# Shaping a nanobody against a Clostridium helix-turn-helix protein

The target, a helix-turn-helix domain protein from Clostridium: MKVKIARIKKGLTQTEMRKKLKEEYSVGMSPNKIVAIEKGDYTRLRYCEMIAISKALETPVQELFF

The starting nanobody: QVQLVESGGGSVQAGGSLRLSCAASGNTYSLNIMGWFRQGPGKEREGVASITISDGKAYYTDSVKGRFTISQDNAKNTIYLQMNSLKPEDTAMYFCAGPARRPYYRYRNFDPFYWGRGTQVTVSS

Predicted starting complex, target first:
Amino acid sequence: MKVKIARIKKGLTQTEMRKKLKEEYSVGMSPNKIVAIEKGDYTRLRYCEMIAISKALETPVQELFF
Amino acid sequence: QVQLVESGGGSVQAGGSLRLSCAASGNTYSLNIMGWFRQGPGKEREGVASITISDGKAYYTDSVKGRFTISQDNAKNTIYLQMNSLKPEDTAMYFCAGPARRPYYRYRNFDPFYWGRGTQVTVSS
Repeated sequence: MKVKIARIKKGLTQTEMRKKLKEEYSVGMSPNKIVAIEKGDYTRLRYCEMIAISKALETPVQELFF
Repeated sequence: QVQLVESGGGSVQAGGSLRLSCAASGNTYSLNIMGWFRQGPGKEREGVASITISDGKAYYTDSVKGRFTISQDNAKNTIYLQMNSLKPEDTAMYFCAGPARRPYYRYRNFDPFYWGRGTQVTVSS
């Protein structure tokens, strides 16, 4: 999954990504939601979360989610 | 609410072409990015191509680069997927999709990811 690959390329664990999202972008995200997003389940994905993930992973939204 | 309706699917022989359309209706100003996903038999849904509505910037997954082209007609609230040099592995249900964006930042609570019902593309060898 492209989100997972991008996270790994940045050298981040899921826990570190969640911390970065909360501290730098004021986006709280549960461990289960990160797992779901990395499996391509976007049913609970908010627009602000999508943007924050894109910024945290320095990867365009289109490359991550499409 | 936004409704997405795909059309243009069908059966073609390998090497052939098809053009898919996705018409958006309803509160369409909330769509910033639209694109195509596909799901083949026994496979997970995957992204294929997307376009940013405001500037037309397109992105493609590696397996379709050079063969597929995404485009838009904003006057008709429609995006297209031109699929050339089709291969049997392109056989899938193709879905139009996109995240909605509300225009007012104070109301960024829940912005669903909208999906169409899909159109079948079958490529025979």

The site includes the target's helical residues K39, Y47, C48, M50, V61, Q62 and F65, and its loop residues M1, Y42, L45, R46 and F66. Numbering is sequential along each chain, with no antibody scheme. Every structure and binding effect here is predicted, not measured in a laboratory.

Each round alters the reference, the best design so far. At first that is the starting nanobody, which has no reliable placement on the target.

## The three binding loops

Q: Would R108Y, in CDR3, likely compromise the binder's hold on the target?

A: Yes, it likely would. Neither version docks convincingly, so contacts cannot explain why.

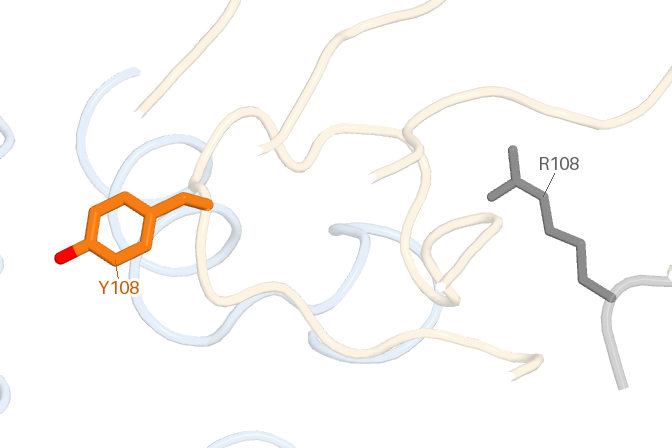
R108Y, with the old side chain gray and the new one orange; target residues, blue elsewhere, are too distant to appear. Throughout, dashed lines are the polar contacts of just the one model drawn; only those that persist from model to model count as bonds in the text.

Q: Are G35L in CDR1 and K57N in CDR2 together predicted to strengthen or weaken binding?

A: They are predicted to weaken it. One adds bulk and the other removes a charge, but the pose remains uncertain and neither can be singled out.

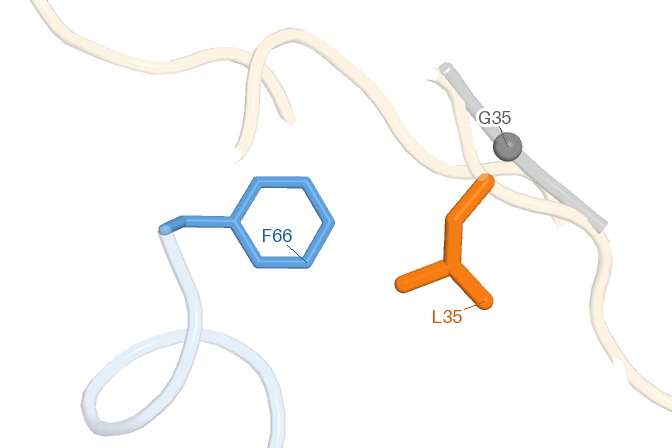
G35L beside the target's F66.

Q: In the model, does G35A with the CDR3 substitution F113L tighten or loosen the complex?

A: The pair loosens the modelled complex. Again there is no dependable interface to interpret.

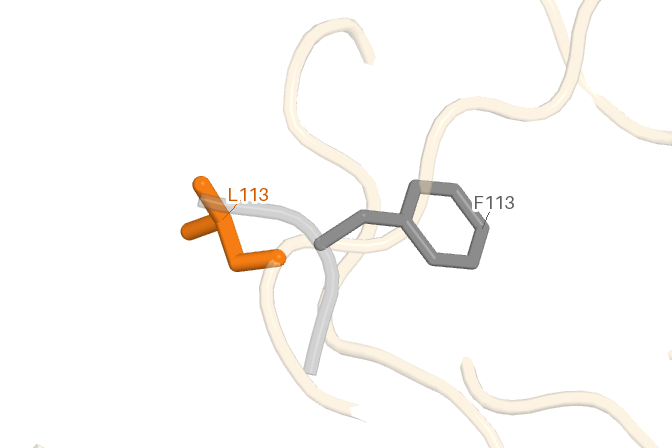
F113L, with no target residue near enough to draw.

Q: Rank Y59P in CDR2 plus P99L in CDR3 against the reference: which binds more strongly?

A: The variant is predicted to be far stronger, and becomes the reference. A defined pose emerges, with the binder's P59 against target Q62 and its L99 against target M50 and F66. Leucine suits those nonpolar neighbours, and exchanging prolines may also reshape both loops. The credit belongs to the pair.

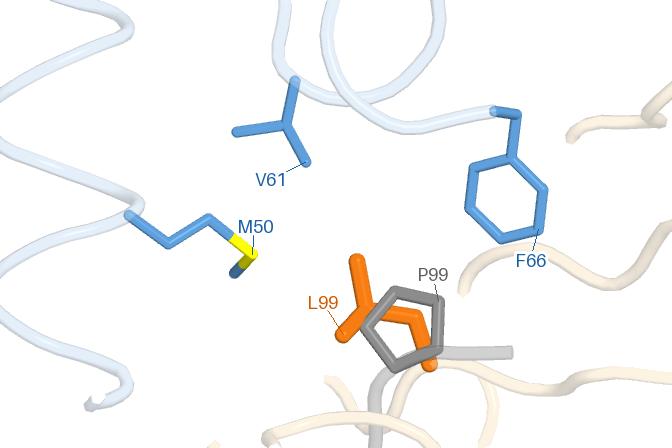
P99L with the target's M50, V61 and F66.

## The aromatic patch at target Y42 and F66

Q: Following F113L alone, how does the binder compare with the new reference?

A: It is expected to bind far worse. The binder's F113 lies against target Y42 and F66, and with leucine the pose becomes unreliable. Leucine is hydrophobic too, so the flat ring probably matters.

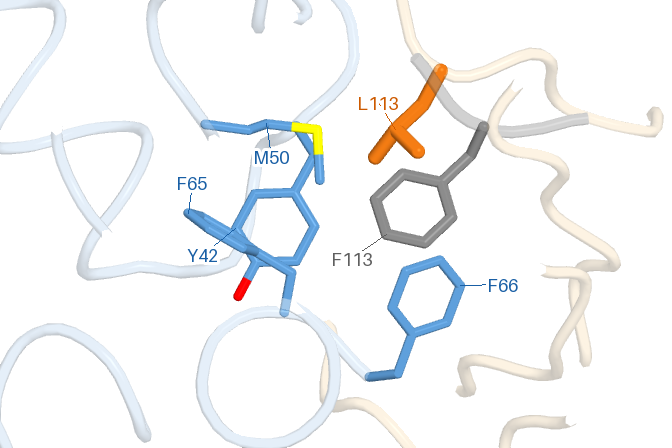
F113L among the target's Y42, M50, F65 and F66.

Q: Would F113M likely compromise the hold?

A: Yes, likely severely. The binder no longer docks with any certainty. Methionine is flexible, but apparently cannot replace a ring packed against two aromatic partners.

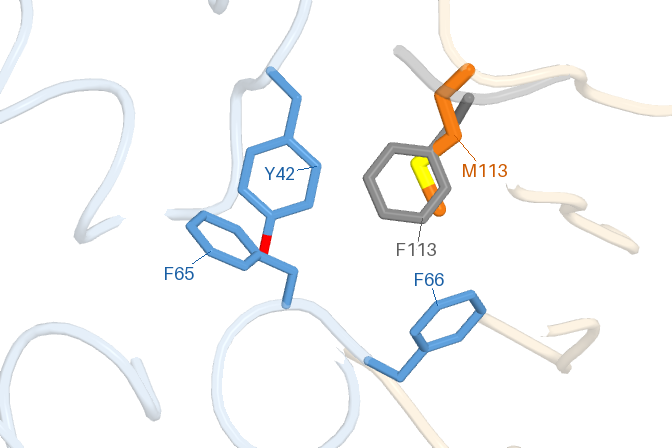
F113M near the target's Y42, F65 and F66.

Q: Is F113W predicted to strengthen or weaken binding?

A: It is predicted to weaken it greatly, again leaving no trustworthy pose. Tryptophan is aromatic but larger. Together, these replacements suggest that the space beside target Y42 and F66 selects for phenylalanine's size as well as its shape.

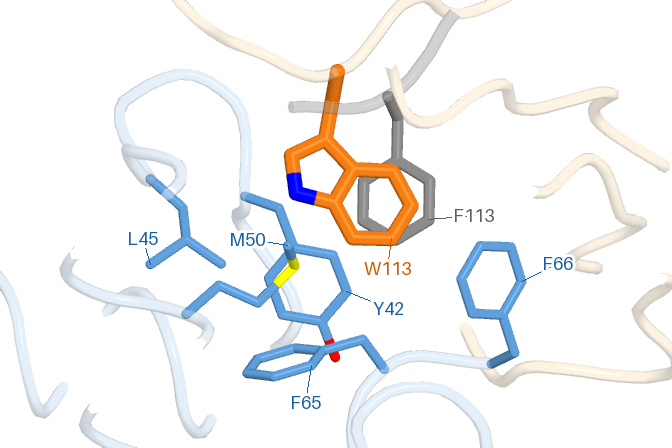
F113W with the target's Y42, L45, M50, F65 and F66.

## Around target Q62 and Y47

Q: In the model, does S50R in CDR2 tighten or loosen the complex?

A: It loosens the modelled complex sharply. The binder's S50 hydrogen-bonds to target Q62 and touches target F66. Arginine is probably too long for that space, and the variant finds no clear placement.

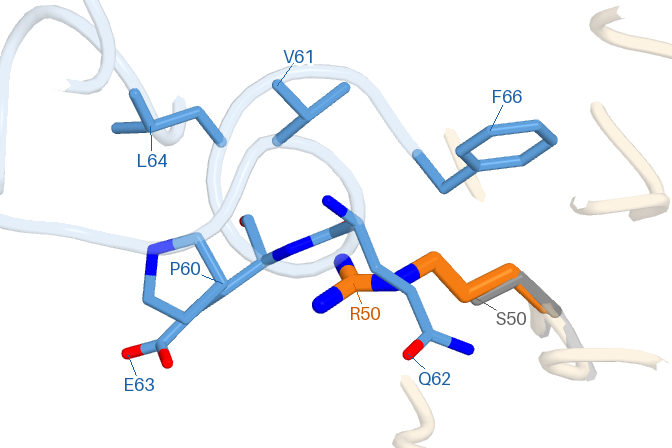
S50R amid target residues including V61, Q62, E63 and F66.

Q: Rank R101Y, in CDR3, against the reference: which binds more strongly?

A: The reference does, by prediction. The binder's R101 only grazes target Y47, whereas tyrosine packs against it. Elsewhere, however, framework residue E44 loses contact with target K39, so the local gain may come at a cost to the overall fit.

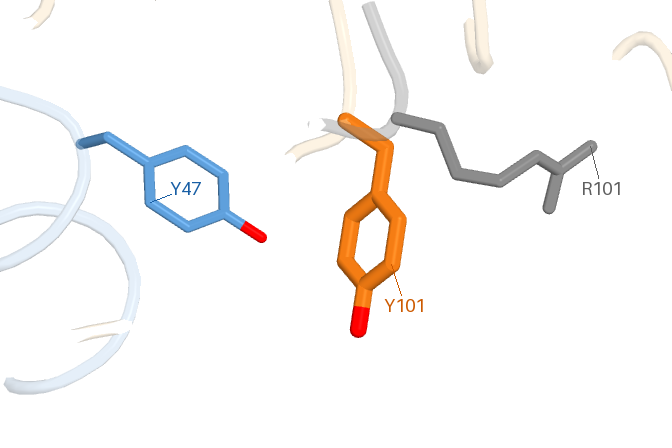
R101Y beside the target's Y47.

Q: Following R108Y on the present reference, how does binding compare?

A: Predicted binding improves, and Y108 is carried forward. Arginine has no stable target contact here, while tyrosine rests on target Y47 and C48, and its backbone hydrogen-bonds to that of C48. The same substitution fares worse in the opening round, so its value seems to depend on the pose that P59 and L99 bring.

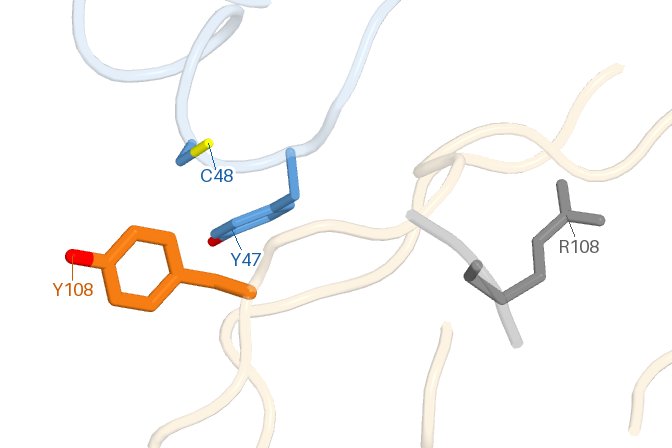
R108Y with the target's Y47 and C48.

Q: Would I33K in CDR1 with T52L in CDR2 likely compromise the hold?

A: Yes, likely by a wide margin, with no credible pose left. The binder's I33 packs against target Q62 and F66, and its T52 hydrogen-bonds to Q62. Lysine brings charge to a packing site and leucine removes a hydroxyl; either could be responsible.

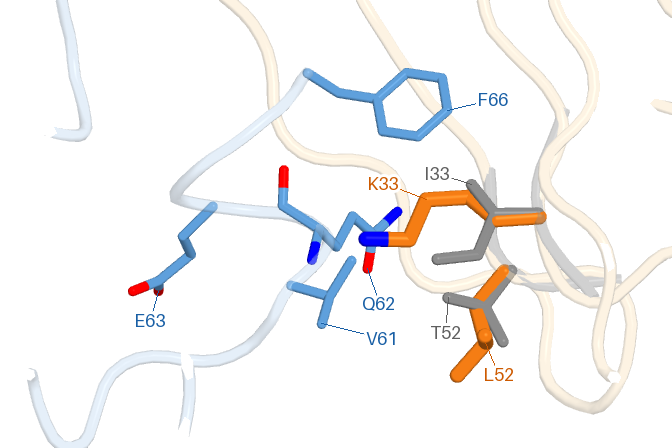
I33K and T52L with the target's V61, Q62, E63 and F66.

Q: Is N32W, in CDR1, predicted to strengthen or weaken binding?

A: Neither; predicted binding stays about the same, and N32 remains. Asparagine makes no lasting contact, whereas tryptophan reaches target I51 and V61, and binder P112 gains target L45. But the binder's F37, E44 and P103 lose target Y42, K39 and Y47, respectively. The gains and losses plausibly cancel.

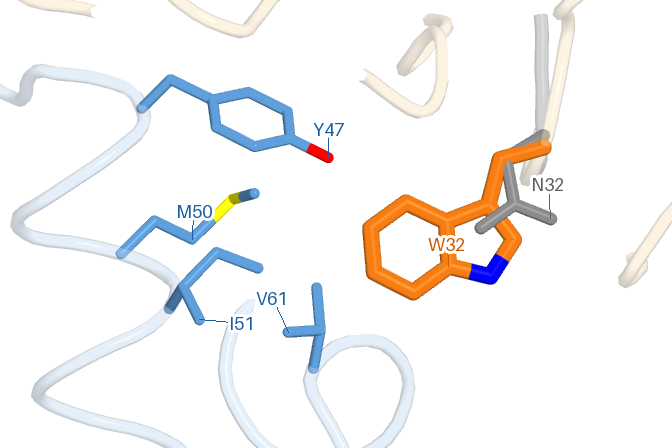
N32W with the target's Y47, M50, I51 and V61.

Q: In the model, do Y108F and P112V, both in CDR3, tighten or loosen the complex?

A: They loosen the modelled complex greatly, and its geometry becomes uncertain. Y108F removes only a hydroxyl from the ring beside target Y47 and C48. P112V replaces a rigid residue nestled against target R46, Y47 and M50. Losing the proline seems the likelier cause, though this round cannot separate them.

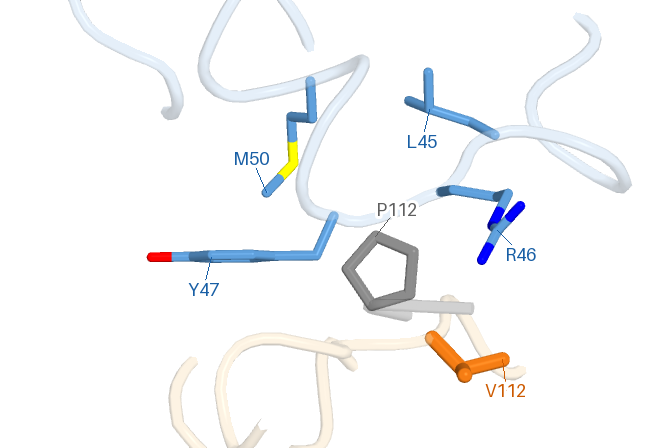
P112V with the target's L45, R46, Y47 and M50.

Q: Rank S50Q against the reference: which binds more strongly?

A: The reference is predicted to be far stronger. Glutamine could in principle replace serine's hydrogen bond to target Q62, yet the variant has no settled pose. As with arginine, the likely problem is too little room beside target F66.

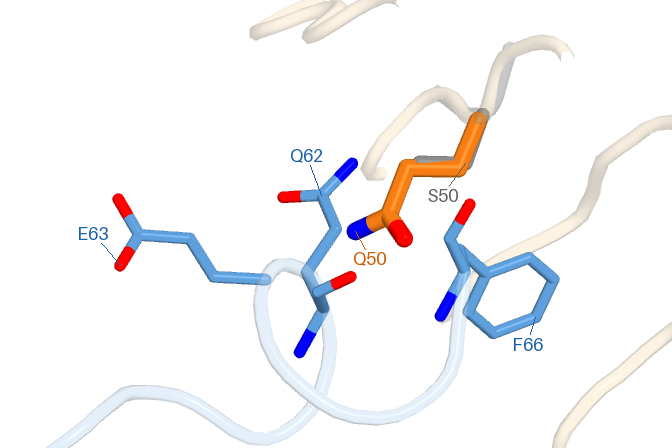
S50Q near the target's Q62, E63 and F66.

## Beside target C48 and F66

Q: Following Y108N, how does the binder compare with the reference?

A: It is expected to bind comparably, and the reference keeps Y108. Asparagine preserves both the packing against target Y47 and C48 and the backbone hydrogen bond with C48. The aromatic ring therefore seems dispensable here.

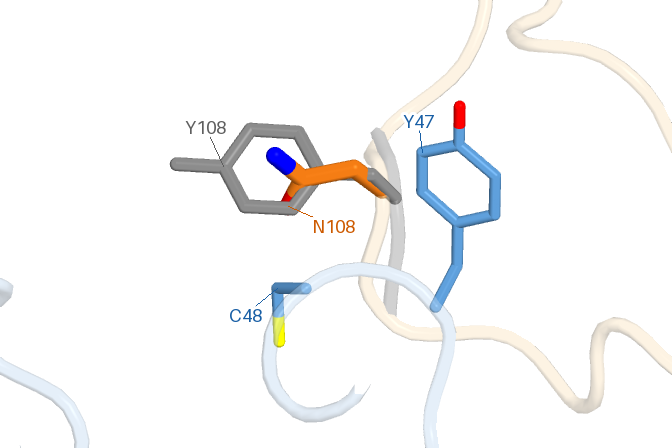
Y108N beside the target's Y47 and C48.

Q: Would A97N, in CDR3, likely compromise the hold?

A: Yes, likely a great deal. The binder's A97 only brushes target F66, yet with asparagine the docking becomes doubtful. A light contact need not mean spare room, and a larger, polar group may fit poorly beside that ring.

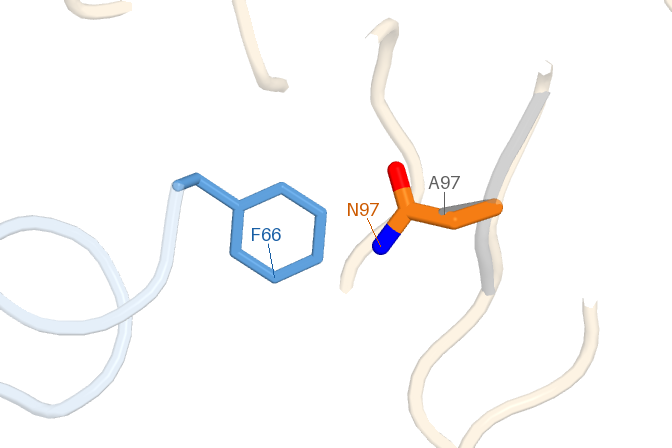
A97N beside the target's F66.

Q: Is G35F predicted to strengthen or weaken binding?

A: It is predicted to weaken it drastically. The binder's G35 lies just within reach of target F66, and phenylalanine leaves no convincing pose. Glycine may provide the hollow that the target's ring occupies. The earlier leucine and alanine variants agree, though each carries a second substitution.

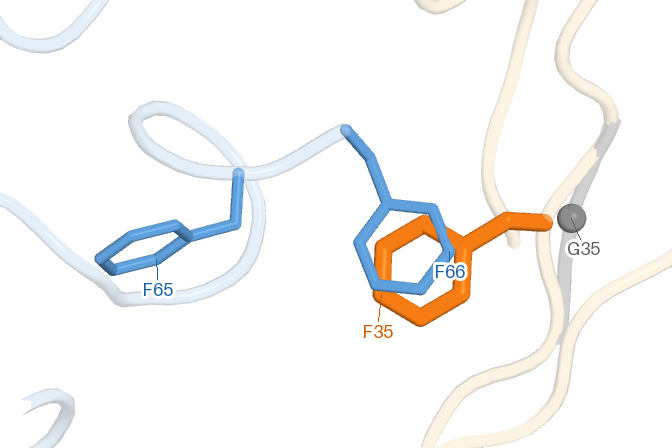
G35F with the target's F65 and F66.

Q: In the model, does Y108D tighten or loosen the complex?

A: It tightens the modelled complex, and D108 enters the reference. Aspartate keeps the backbone bond and packing with target C48, while both it and binder P103 give up target Y47. These contacts do not explain the gain. Charge might, since in this pose positive arginine fares worst, neutral tyrosine and asparagine tie, and negative aspartate leads, but no salt bridge appears.

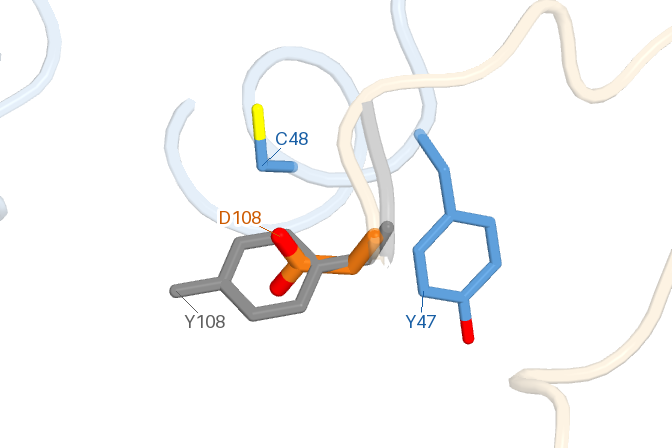
Y108D with the target's Y47 and C48.

Q: Rank R102P, in CDR3, against the reference: which binds more strongly?

A: The prediction favors the reference. Proline still packs against target Y47 but loses R102's backbone hydrogen bond to it. The binder's D108 also lets go of target C48, while its Y107 moves onto target Y47 and C48. Proline's constrained backbone probably shifts the loop.

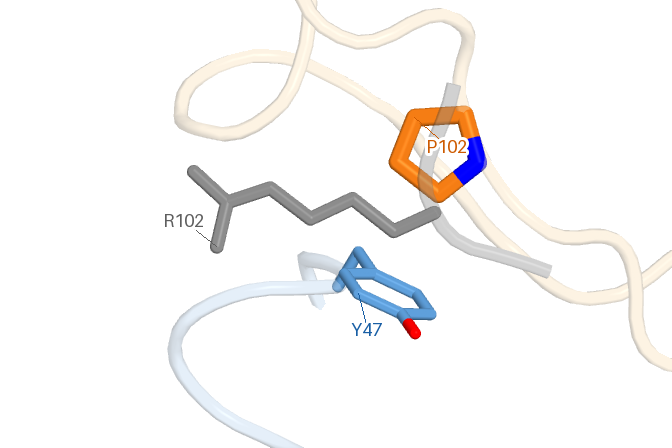
R102P beside the target's Y47.

## The whole interface

The best design carries Y59P, P99L and R108D, docks confidently, and is predicted to bind far better than the start.

Its sequence: QVQLVESGGGSVQAGGSLRLSCAASGNTYSLNIMGWFRQGPGKEREGVASITISDGKAPYTDSVKGRFTISQDNAKNTIYLQMNSLKPEDTAMYFCAGLARRPYYRYDNFDPFYWGRGTQVTVSS

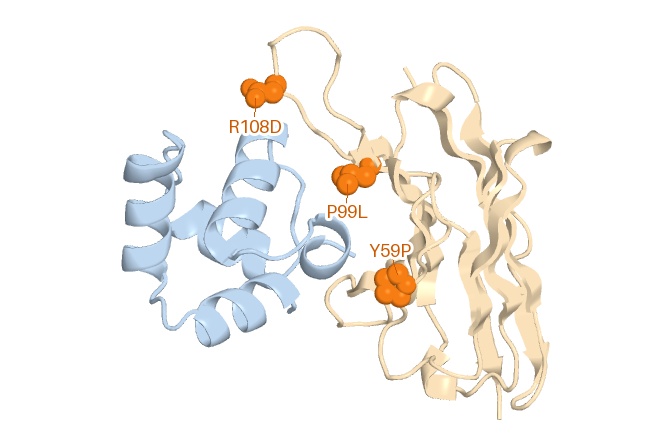
The final complex, with the target pale blue, the binder pale orange and the side chains that differ from the start as orange spheres.

What does this target want from a binder? The predictions favor a close, largely nonpolar fit around its F66, made by the binder's I33, F37, L99 and F113, with F37 and F113 also meeting target Y42. Phenylalanine is preferred at 113, and small residues at 35 and 97.

At target Q62, they favor short hydroxyl side chains at binder positions 50 and 52, supported by the backbone of K57 and packing from P59. Along target Y47 and C48, they favor a CDR3 shaped for backbone hydrogen bonds from R102, D108 and F110, with P112 packed against target R46, Y47 and M50. Aspartate is the best residue tried at 108. The binder's E44 adds a framework contact with target K39.

The predictions argue against enlarging binder positions 35, 50 or 97, replacing F113, or putting proline at 102 or tyrosine at 101. They also suggest caution with I33, T52 and P112, which are altered only in pairs. Extra packing is worth having only if the rest of the modelled interface stays in place.